The outer face of a β-sheet poses a chemical problem when greasy, aromatic and charged side chains lie close together: a binder must cover the nonpolar surface without stripping water from polar groups and leaving them unpaired. The site considered here, on an HP0268 domain-containing protein from Helicobacter, offers such a mixture across its strands and adjoining loops. The binder is a helical miniprotein of 82 residues. All structures, and all verdicts on whether a replacement helps, harms or preserves binding, are computed rather than measured.

Target sequence: MELKLATMDIGQTPKKITLDGLYEQISSTNKDSIFYYFDRENSHKELQKAKTFLESKGKKVYIDEVHYGLDPKDFIYEFHIVSKID

Starting binder sequence: SKEASEKAQKIFINSLVESKVKYGLSDKELKEVVRSRRKLFPGVLYDLESARNKLNEIIESGKVSKEVKEAAKIILEVLNEQ

The predicted pose of the binder on its target:
């Protein structure tokens, strides 16, 4: 399963990341809070699967729509991924 | 336009407050959200004075919950880190 990363630049093709690729990047980052932004065209089913996958790996995941304009379609998804490392 | 930018700023601030309340984010977690979104959307908070005024309005309001006021204070604290 692949997710489309958000892009803010006009004319750029959205980059894609697999769930395993996402987890490897998160695991290589030594921070308590990690943020990923996904394109609005990703389905809620796909995003929920990604959340469940990360939770199975011991992460907390908060998902929000982040609106950056007045048009309802002007948003991206935010994954706020929190590690339970003290 | 200035009017559209002010409305977008209001939506951005309200979304942060709503996230805090919805998920029960800790003060630290909310600060991290504000920092991350600010880096991603630098133009949405282009007028920091206007953003601070909006946040102070929320803090001083008699019509919002204490939790909402505390969220607004945290957001303001992060904005003042620049």
């Amino acid at each position: 399963m692949e997710l489309k990363l958000a892009t803010m630049d006009i004319g750029q093709t959205p980059k894609k990341i697999t769930l395993d690729g996402l987890y490897e990047q998160i695991s290589s980052t030594n921070k308590d809070s990690i943020f990923y932004y996904f394109d609005r065209e990703n389905s809620h089913k796909e995003l929920q699967k990604a959340k469940t996958f990360l939770e199975s790996k011991g992460k907390k995941v908060y998902i929000d729509e982040v609106h950056y304009g007045l048009d309802p379609k002007d948003f991206i998804y935010e994954f706020h991924i929190v590690s339970k490392i003290d | 336009s200035k009017e559209a930018s002010e409305k977008a700023q209001k939506i951005f601030i309200n979304s942060l407050v709503e996230s805090k309340v919805k998920y029960g984010l800790s003060d630290k977690e909310l600060k991290e959200v504000v920092r991350s979104r600010r880096k991603l959307f630098p133009g949405v908070l282009y007028d920091l004075e206007s953003a601070r005024n909006k946040l102070n309005e929320i803090i001083e309001s008699g019509k919002v919950s204490k939790e909402v006021k505390e969220a607004a204070k945290i957001i303001l604290e992060v904005l003042n880190e620049q």

At the start, the binder's second helix lies across target Phe35, Tyr37, Val66, Ile76 and His80, and forms salt bridges with target Asp32, Lys60, Asp64 and Glu78. Its first helix reaches from target Tyr62 to the loop at Leu70. Each round modifies the current lead, initially this design, and is compared with it.

Round 1 tries Glu29→Leu in the binder's second helix, and the model says it greatly weakens the interface. The glutamate forms a salt bridge with target Lys60 and rests against target Tyr62 and His80. With leucine, no reliable binding arrangement emerges. In this background the charge pair probably helps to position the helix. The starting design remains the current lead.

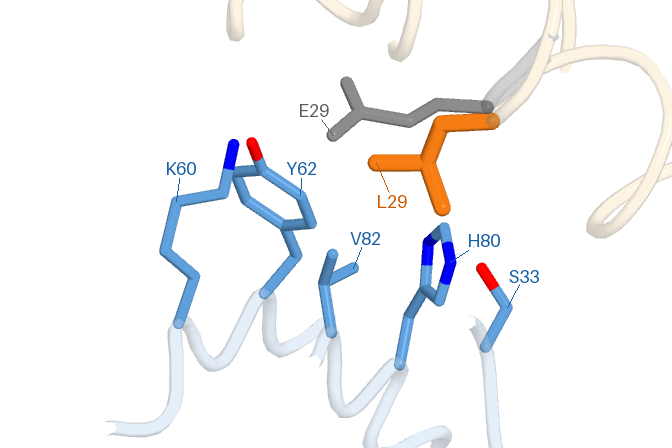
Glu29→Leu overlaid on the earlier pose, with the old side chain gray, the new one orange, and target Ser33, Lys60, Tyr62, His80 and Val82 blue. Here and below, any dashes link polar atoms that lie close in one sampled model; a bond that most other predictions lack is treated as absent in the text.

Round 2 sets Ser19→Thr/Glu29→Met against the current lead, and the prediction is far worse. Binder Ser19, in the first helix, hydrogen-bonds to target Asp64. Threonine keeps a hydroxyl but adds a branch, while methionine cannot reproduce the salt bridge to target Lys60. The model cannot place this variant with confidence, and either replacement could be responsible. Neither is kept.

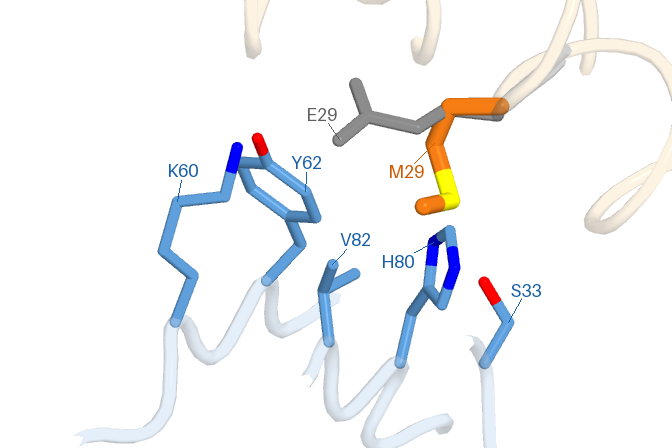
Glu29→Met overlaid on the earlier pose, near target Lys60, Tyr62 and His80.

Round 3 makes Ala4→Val, which, per the model, probably impairs recognition of the target severely. The alanine sits early in the first helix and only grazes target Leu70, yet the valine variant has no dependable docking position. Valine is less suited to helices than alanine, but the contacts do not explain so large a loss. Alanine stays.

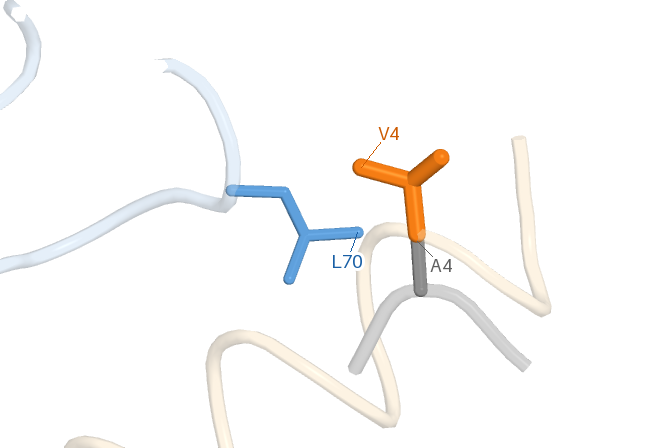
Ala4→Val beside target Leu70.

If Ile11→Leu is introduced, as in round 4, binding is predicted to weaken sharply. The isoleucine, also in the first helix, brushes target His67, Gly69 and Leu70, whereas leucine keeps only a faint touch on Gly69. The two side chains are isomers, so shape may matter beside this target loop, although such light contacts offer little explanation. The replacement is dropped.

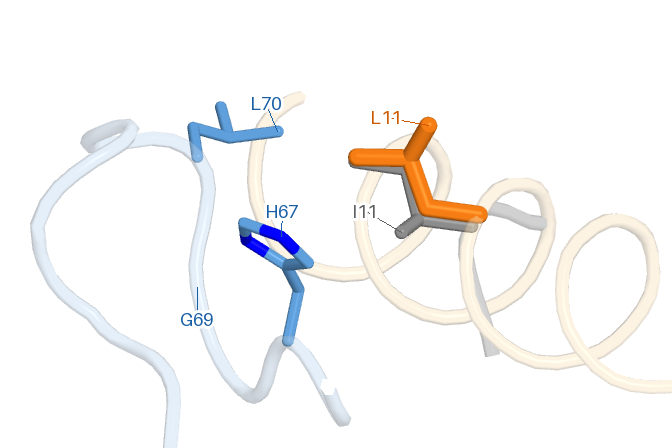
Ile11→Leu beside target His67, Gly69 and Leu70.

Following Arg37→Met in round 5, the modelled complex is far less stable. From the second helix, the arginine forms salt bridges with target Asp64 and Glu78 and lies against target Val66. Methionine offers a long nonpolar chain but no partner for those acids, and the variant cannot be placed reliably. The positive charge is the likely missing ingredient, and the current lead stands.

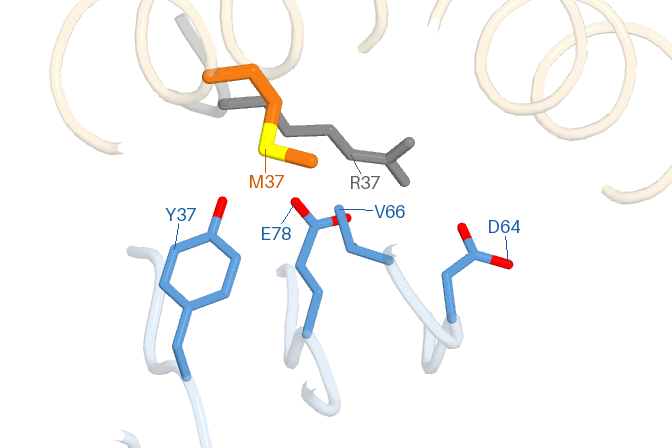
Arg37→Met overlaid on the earlier pose, with target Tyr37, Asp64, Val66 and Glu78.

With Arg37→Gly in round 6, predicted affinity falls steeply. Glycine gives up both the salt bridges and the contact with target Val66, and its flexibility may also loosen the helix. Again the model finds no convincing complex. The loss shared by methionine and glycine is the charged guanidinium group, which suggests that this acidic patch needs a counterion. Arginine stays.

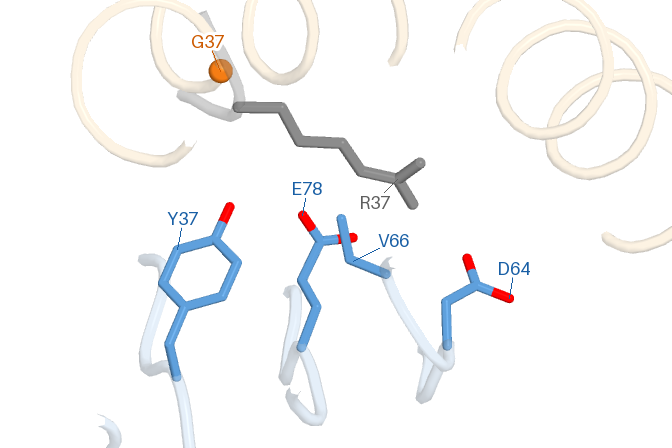
Arg37→Gly overlaid on the earlier pose, with target Tyr37, Asp64, Val66 and Glu78.

Round 7 tries Val33→Arg/Leu40→Phe, both in the second helix, and the model says the pair strengthens the interface. The new arginine keeps valine's contacts with target Phe35 and His80, adds salt bridges to target Asp64 and Glu78, and hydrogen-bonds to that histidine. The phenylalanine keeps leucine's contacts with target Tyr37 and Ile76 and also reaches Met8.

The first helix's contacts shift too: binder Ala8, Phe12 and Tyr23 now meet target Gly69, Val66 and Asp64, respectively, while binder Ser19 loses its hydrogen bond. Better charge pairing and broader nonpolar coverage are both plausible causes, and this round cannot separate them. The double variant becomes the current lead.

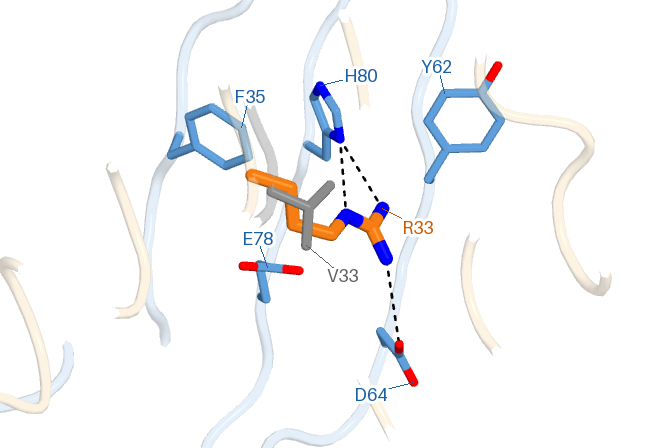
Val33→Arg among target Phe35, Tyr62, Asp64, Glu78 and His80.

Round 8 sets Ser36→Ala against the current lead, and the prediction is about equivalent. The serine, in the second helix, rests on target Phe35 and hydrogen-bonds to target Tyr37. Alanine keeps only the first contact. That hydrogen bond may be worth little, or alanine's preference for helices may offset its loss. With no clear gain, serine is retained.

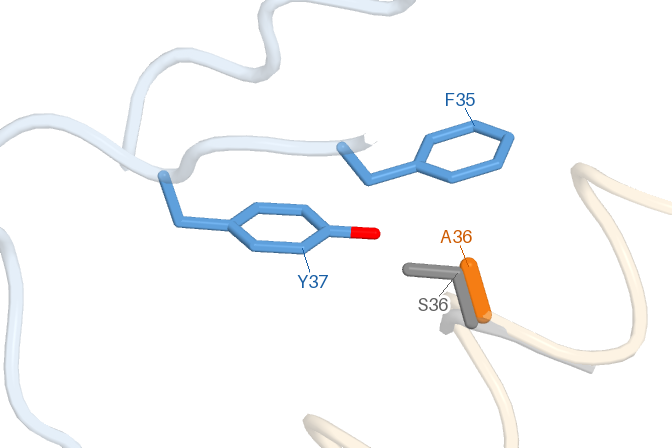
Ser36→Ala beside target Phe35 and Tyr37.

Round 9 makes Phe41→Lys, which, per the model, probably damages recognition badly. The phenylalanine lies in the loop after the second helix, nestled against target Tyr37, Val66, Tyr68 and Ile76. Lysine would bring a charge into this largely nonpolar patch and remove the ring that covers it, which may be why no trustworthy complex appears. The current lead is unchanged.

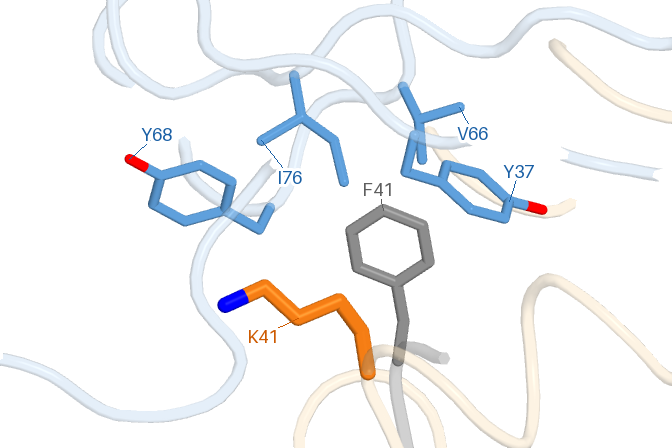
Phe41→Lys with target Tyr37, Val66, Tyr68 and Ile76.

If Ser36→Gln/Arg37→Met is introduced, as in round 10, binding is expected to weaken greatly. The binder docks differently: position 36 leaves target Phe35 and Tyr37 for Leu70, and position 37 trades its salt bridges for a glancing contact with target Tyr68. The result agrees with the earlier loss from methionine alone, although glutamine's share is unknown. Both replacements are discarded.

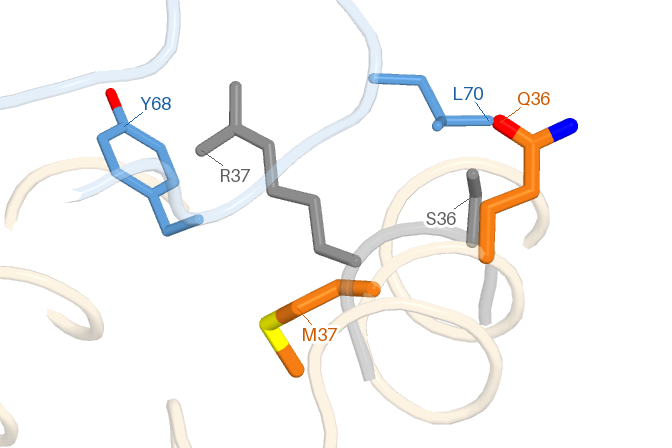
Ser36→Gln/Arg37→Met near target Tyr68 and Leu70, with the old binder overlaid on the new pose.

Following Glu29→Leu in round 11, the modelled complex is more stable. In the current lead, the glutamate no longer pairs with target Lys60 and simply lies against target His80 and Val82. Leucine makes those same contacts, presumably at a lower cost in shedding water. Binder Arg37 loses its salt bridge to target Asp64 but keeps the one to Glu78.

The replacement is carried forward, although it fares very poorly in round 1. The likely difference is that it no longer breaks a charge pair, so a rejected replacement can deserve another look once its surroundings change.

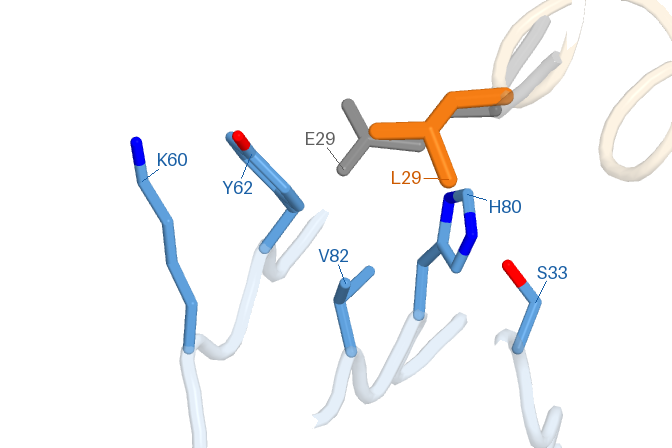
Glu29→Leu among target Ser33, Lys60, Tyr62, His80 and Val82.

With Asn56→Lys in round 12, predicted affinity increases. This position is in the binder's fourth helix, and neither side chain makes a persistent contact with the target, so the contacts do not explain the gain. Lysine favors helices more than asparagine and adds positive charge, either of which might help indirectly. It joins the current lead.

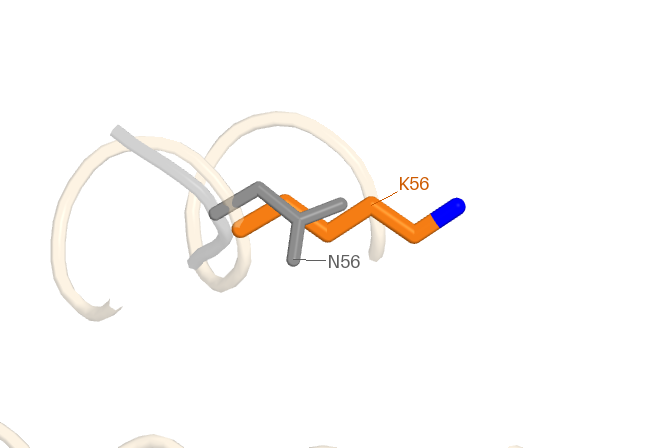
Asn56→Lys, with no target residue near enough to be drawn.

Round 13 tries Tyr23→Phe in the first helix, and the model says it weakens the interface. The tyrosine lies against target Tyr62 and Asp64 and hydrogen-bonds to both Asp64 and the backbone of target Ile63. Phenylalanine still rests on that strand but loses those bonds. New salt bridges from binder Lys22 and Arg37 to target Asp64 do not make up the difference, which suggests that the hydroxyl is useful. Tyrosine stays.

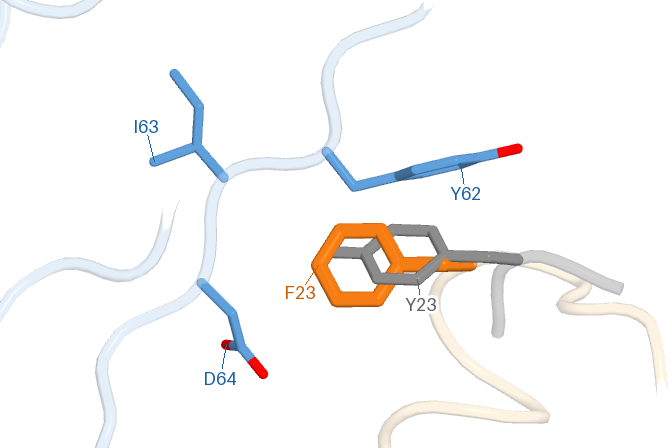
Tyr23→Phe against target Tyr62, Ile63 and Asp64.

Round 14 sets Lys7→Val/Phe40→Ile against the current lead, and the prediction is far worse. In the first helix, valine preserves lysine's contact with target Leu70. The phenylalanine spans target Ala6, Met8, Tyr37 and Ile76, whereas isoleucine reaches only Tyr37. Binder Phe12, Phe41 and Val44 also lose touch with target Val66, Tyr37 and Tyr68, respectively. The lost coverage points toward position 40, though neither replacement is tested alone. Neither is kept.

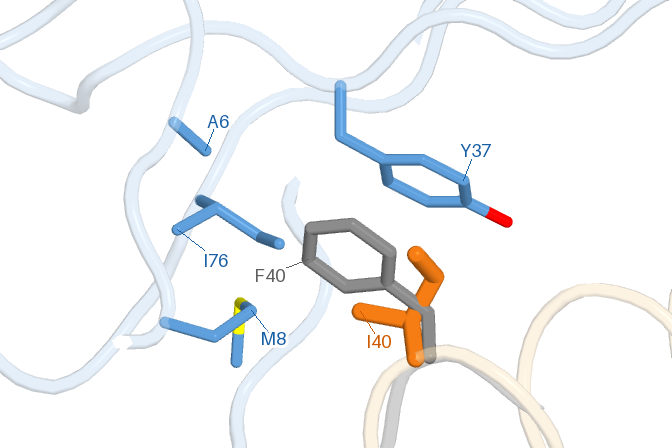
Phe40→Ile with target Ala6, Met8, Tyr37 and Ile76.

Round 15 makes Phe12→Thr/Phe40→Val, which, per the model, probably impairs recognition severely. Binder Phe12 leans on target Val66 from the first helix, while threonine merely skims target His67. Valine at position 40, like isoleucine, retains only target Tyr37. Binder Tyr23 loses its bond to the target backbone, and binder Val44 leaves target Tyr68. Small branched side chains apparently cannot fill in for these rings, but the blame cannot be apportioned. Both phenylalanines stay.

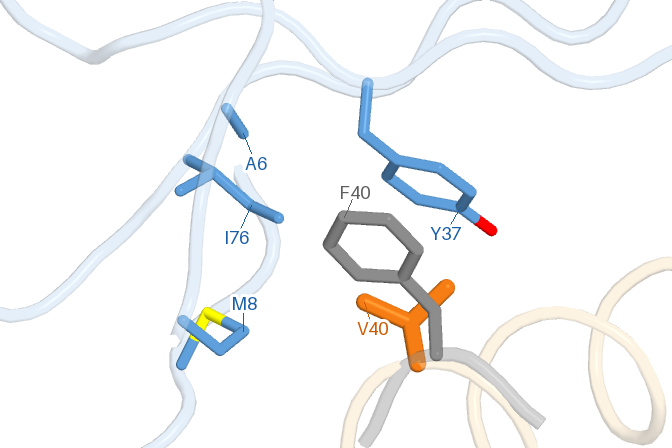
Phe40→Val with target Ala6, Met8, Tyr37 and Ile76.

If Arg33→Tyr is introduced, as in round 16, binding is predicted to weaken sharply. The arginine combines contact with target Phe35 and His80 with salt bridges to target Asp64 and Glu78. Tyrosine is neutral and more rigid, and probably cannot serve both the rings and the acids. The model settles on no credible arrangement, and the current lead stands.

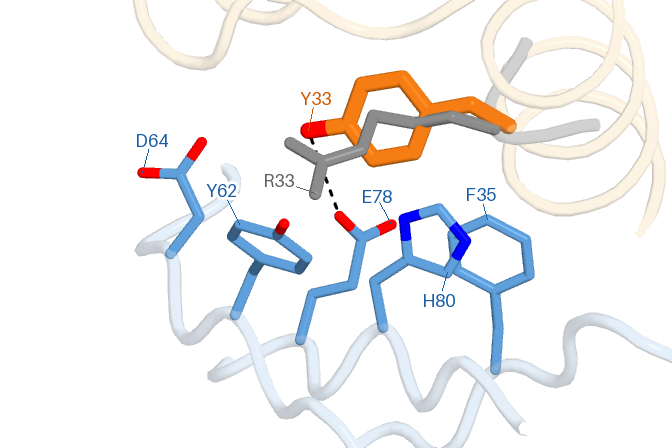
Arg33→Tyr among target Phe35, Tyr62, Asp64, Glu78 and His80.

Following Arg33→Gln in round 17, the modelled complex is much less stable. Glutamine still touches target Phe35 and hydrogen-bonds to target Glu78, but the salt bridges and the contacts with target His80 disappear. Binder Ser19 and Arg37 take up target Asp64 as binder Tyr23 releases it, without rescuing the design. A neutral hydrogen-bond donor seems a poor substitute for arginine's charge and reach, and the variant is dropped.

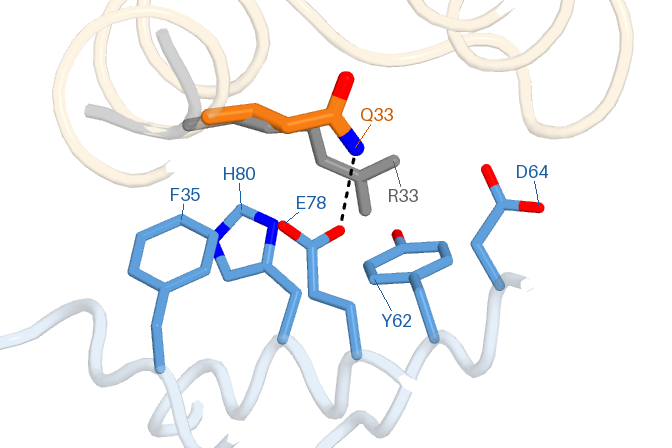
Arg33→Gln among target Phe35, Tyr62, Asp64, Glu78 and His80.

With Phe40→Arg in round 18, predicted affinity decreases greatly. Arginine is long enough to keep target Met8, Tyr37 and Ile76, and it adds a hydrogen bond to the backbone of target Thr7. However, it loses target Ala6, and binder Phe41 parts from target Tyr37. Reach alone appears insufficient, perhaps because a charge is costly on this mostly nonpolar surface. Phenylalanine is retained.

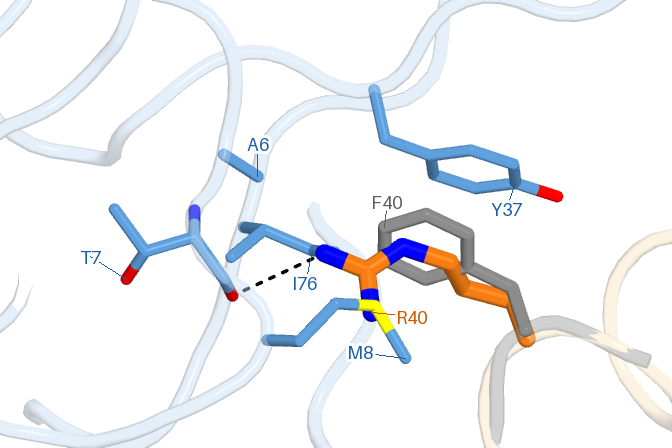
Phe40→Arg with target Ala6, Thr7, Met8, Tyr37 and Ile76.

Round 19 tries Phe41→Leu, and the model says it greatly weakens the interface. Leucine keeps target Met8, Val66 and Ile76 but loses the aromatic target residues Tyr37 and Tyr68. Farther away, binder Tyr23 loses its hydrogen bonds and its contact with target Tyr62, and gains at binder Leu29, Arg33 and Arg37 do not compensate. Together with the lysine result, this suggests that the patch needs a broad ring as well as nonpolar character. The replacement is rejected.

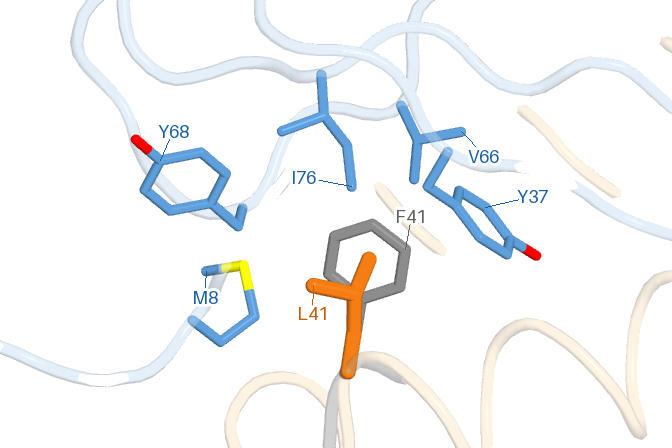
Phe41→Leu with target Met8, Tyr37, Val66, Tyr68 and Ile76.

The best design overall is the one from round 12, carrying Glu29→Leu/Val33→Arg/Leu40→Phe/Asn56→Lys. It is predicted to bind far better than the starting design, and its interface is modelled with confidence.

Final binder sequence: SKEASEKAQKIFINSLVESKVKYGLSDKLLKERVRSRRKFFPGVLYDLESARNKLKEIIESGKVSKEVKEAAKIILEVLNEQ

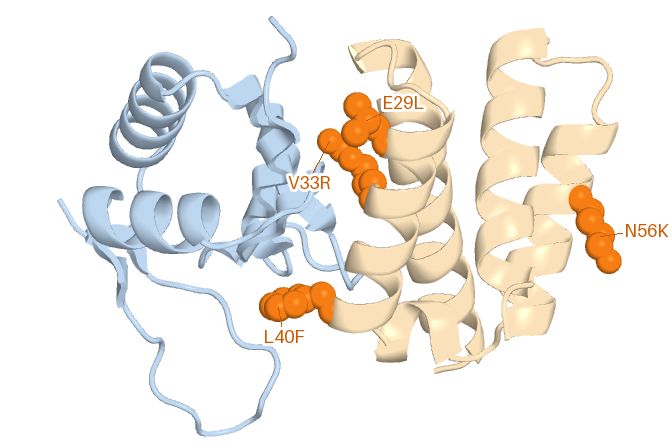
The whole final complex, with the target pale blue, the binder pale orange, and side chains that differ from the start as orange spheres.

The predictions favor a binder that meets this target with positive charge and aromatic rings side by side. Arginines at binder positions 33 and 37 serve the acidic patch, the first pairing with target Asp64 and Glu78 and the second with Glu78. Phenylalanines at binder positions 40 and 41 cover the surface around target Met8, Tyr37, Val66, Tyr68 and Ile76. Binder position 23 does better with tyrosine, whose hydroxyl can bond to the target strand. Leucine is favored at binder position 29 once the salt bridge to target Lys60 is gone, lysine at 56 helps for reasons the contacts leave open, and position 36 accepts serine or alanine.

The predictions argue against neutralizing either arginine, placing smaller or charged side chains at binder positions 40 and 41, or removing the hydroxyl at 23. They also counsel care along the first helix, where even Ala4→Val and Ile11→Leu, at positions that scarcely meet the target, bring large computed losses in the starting design.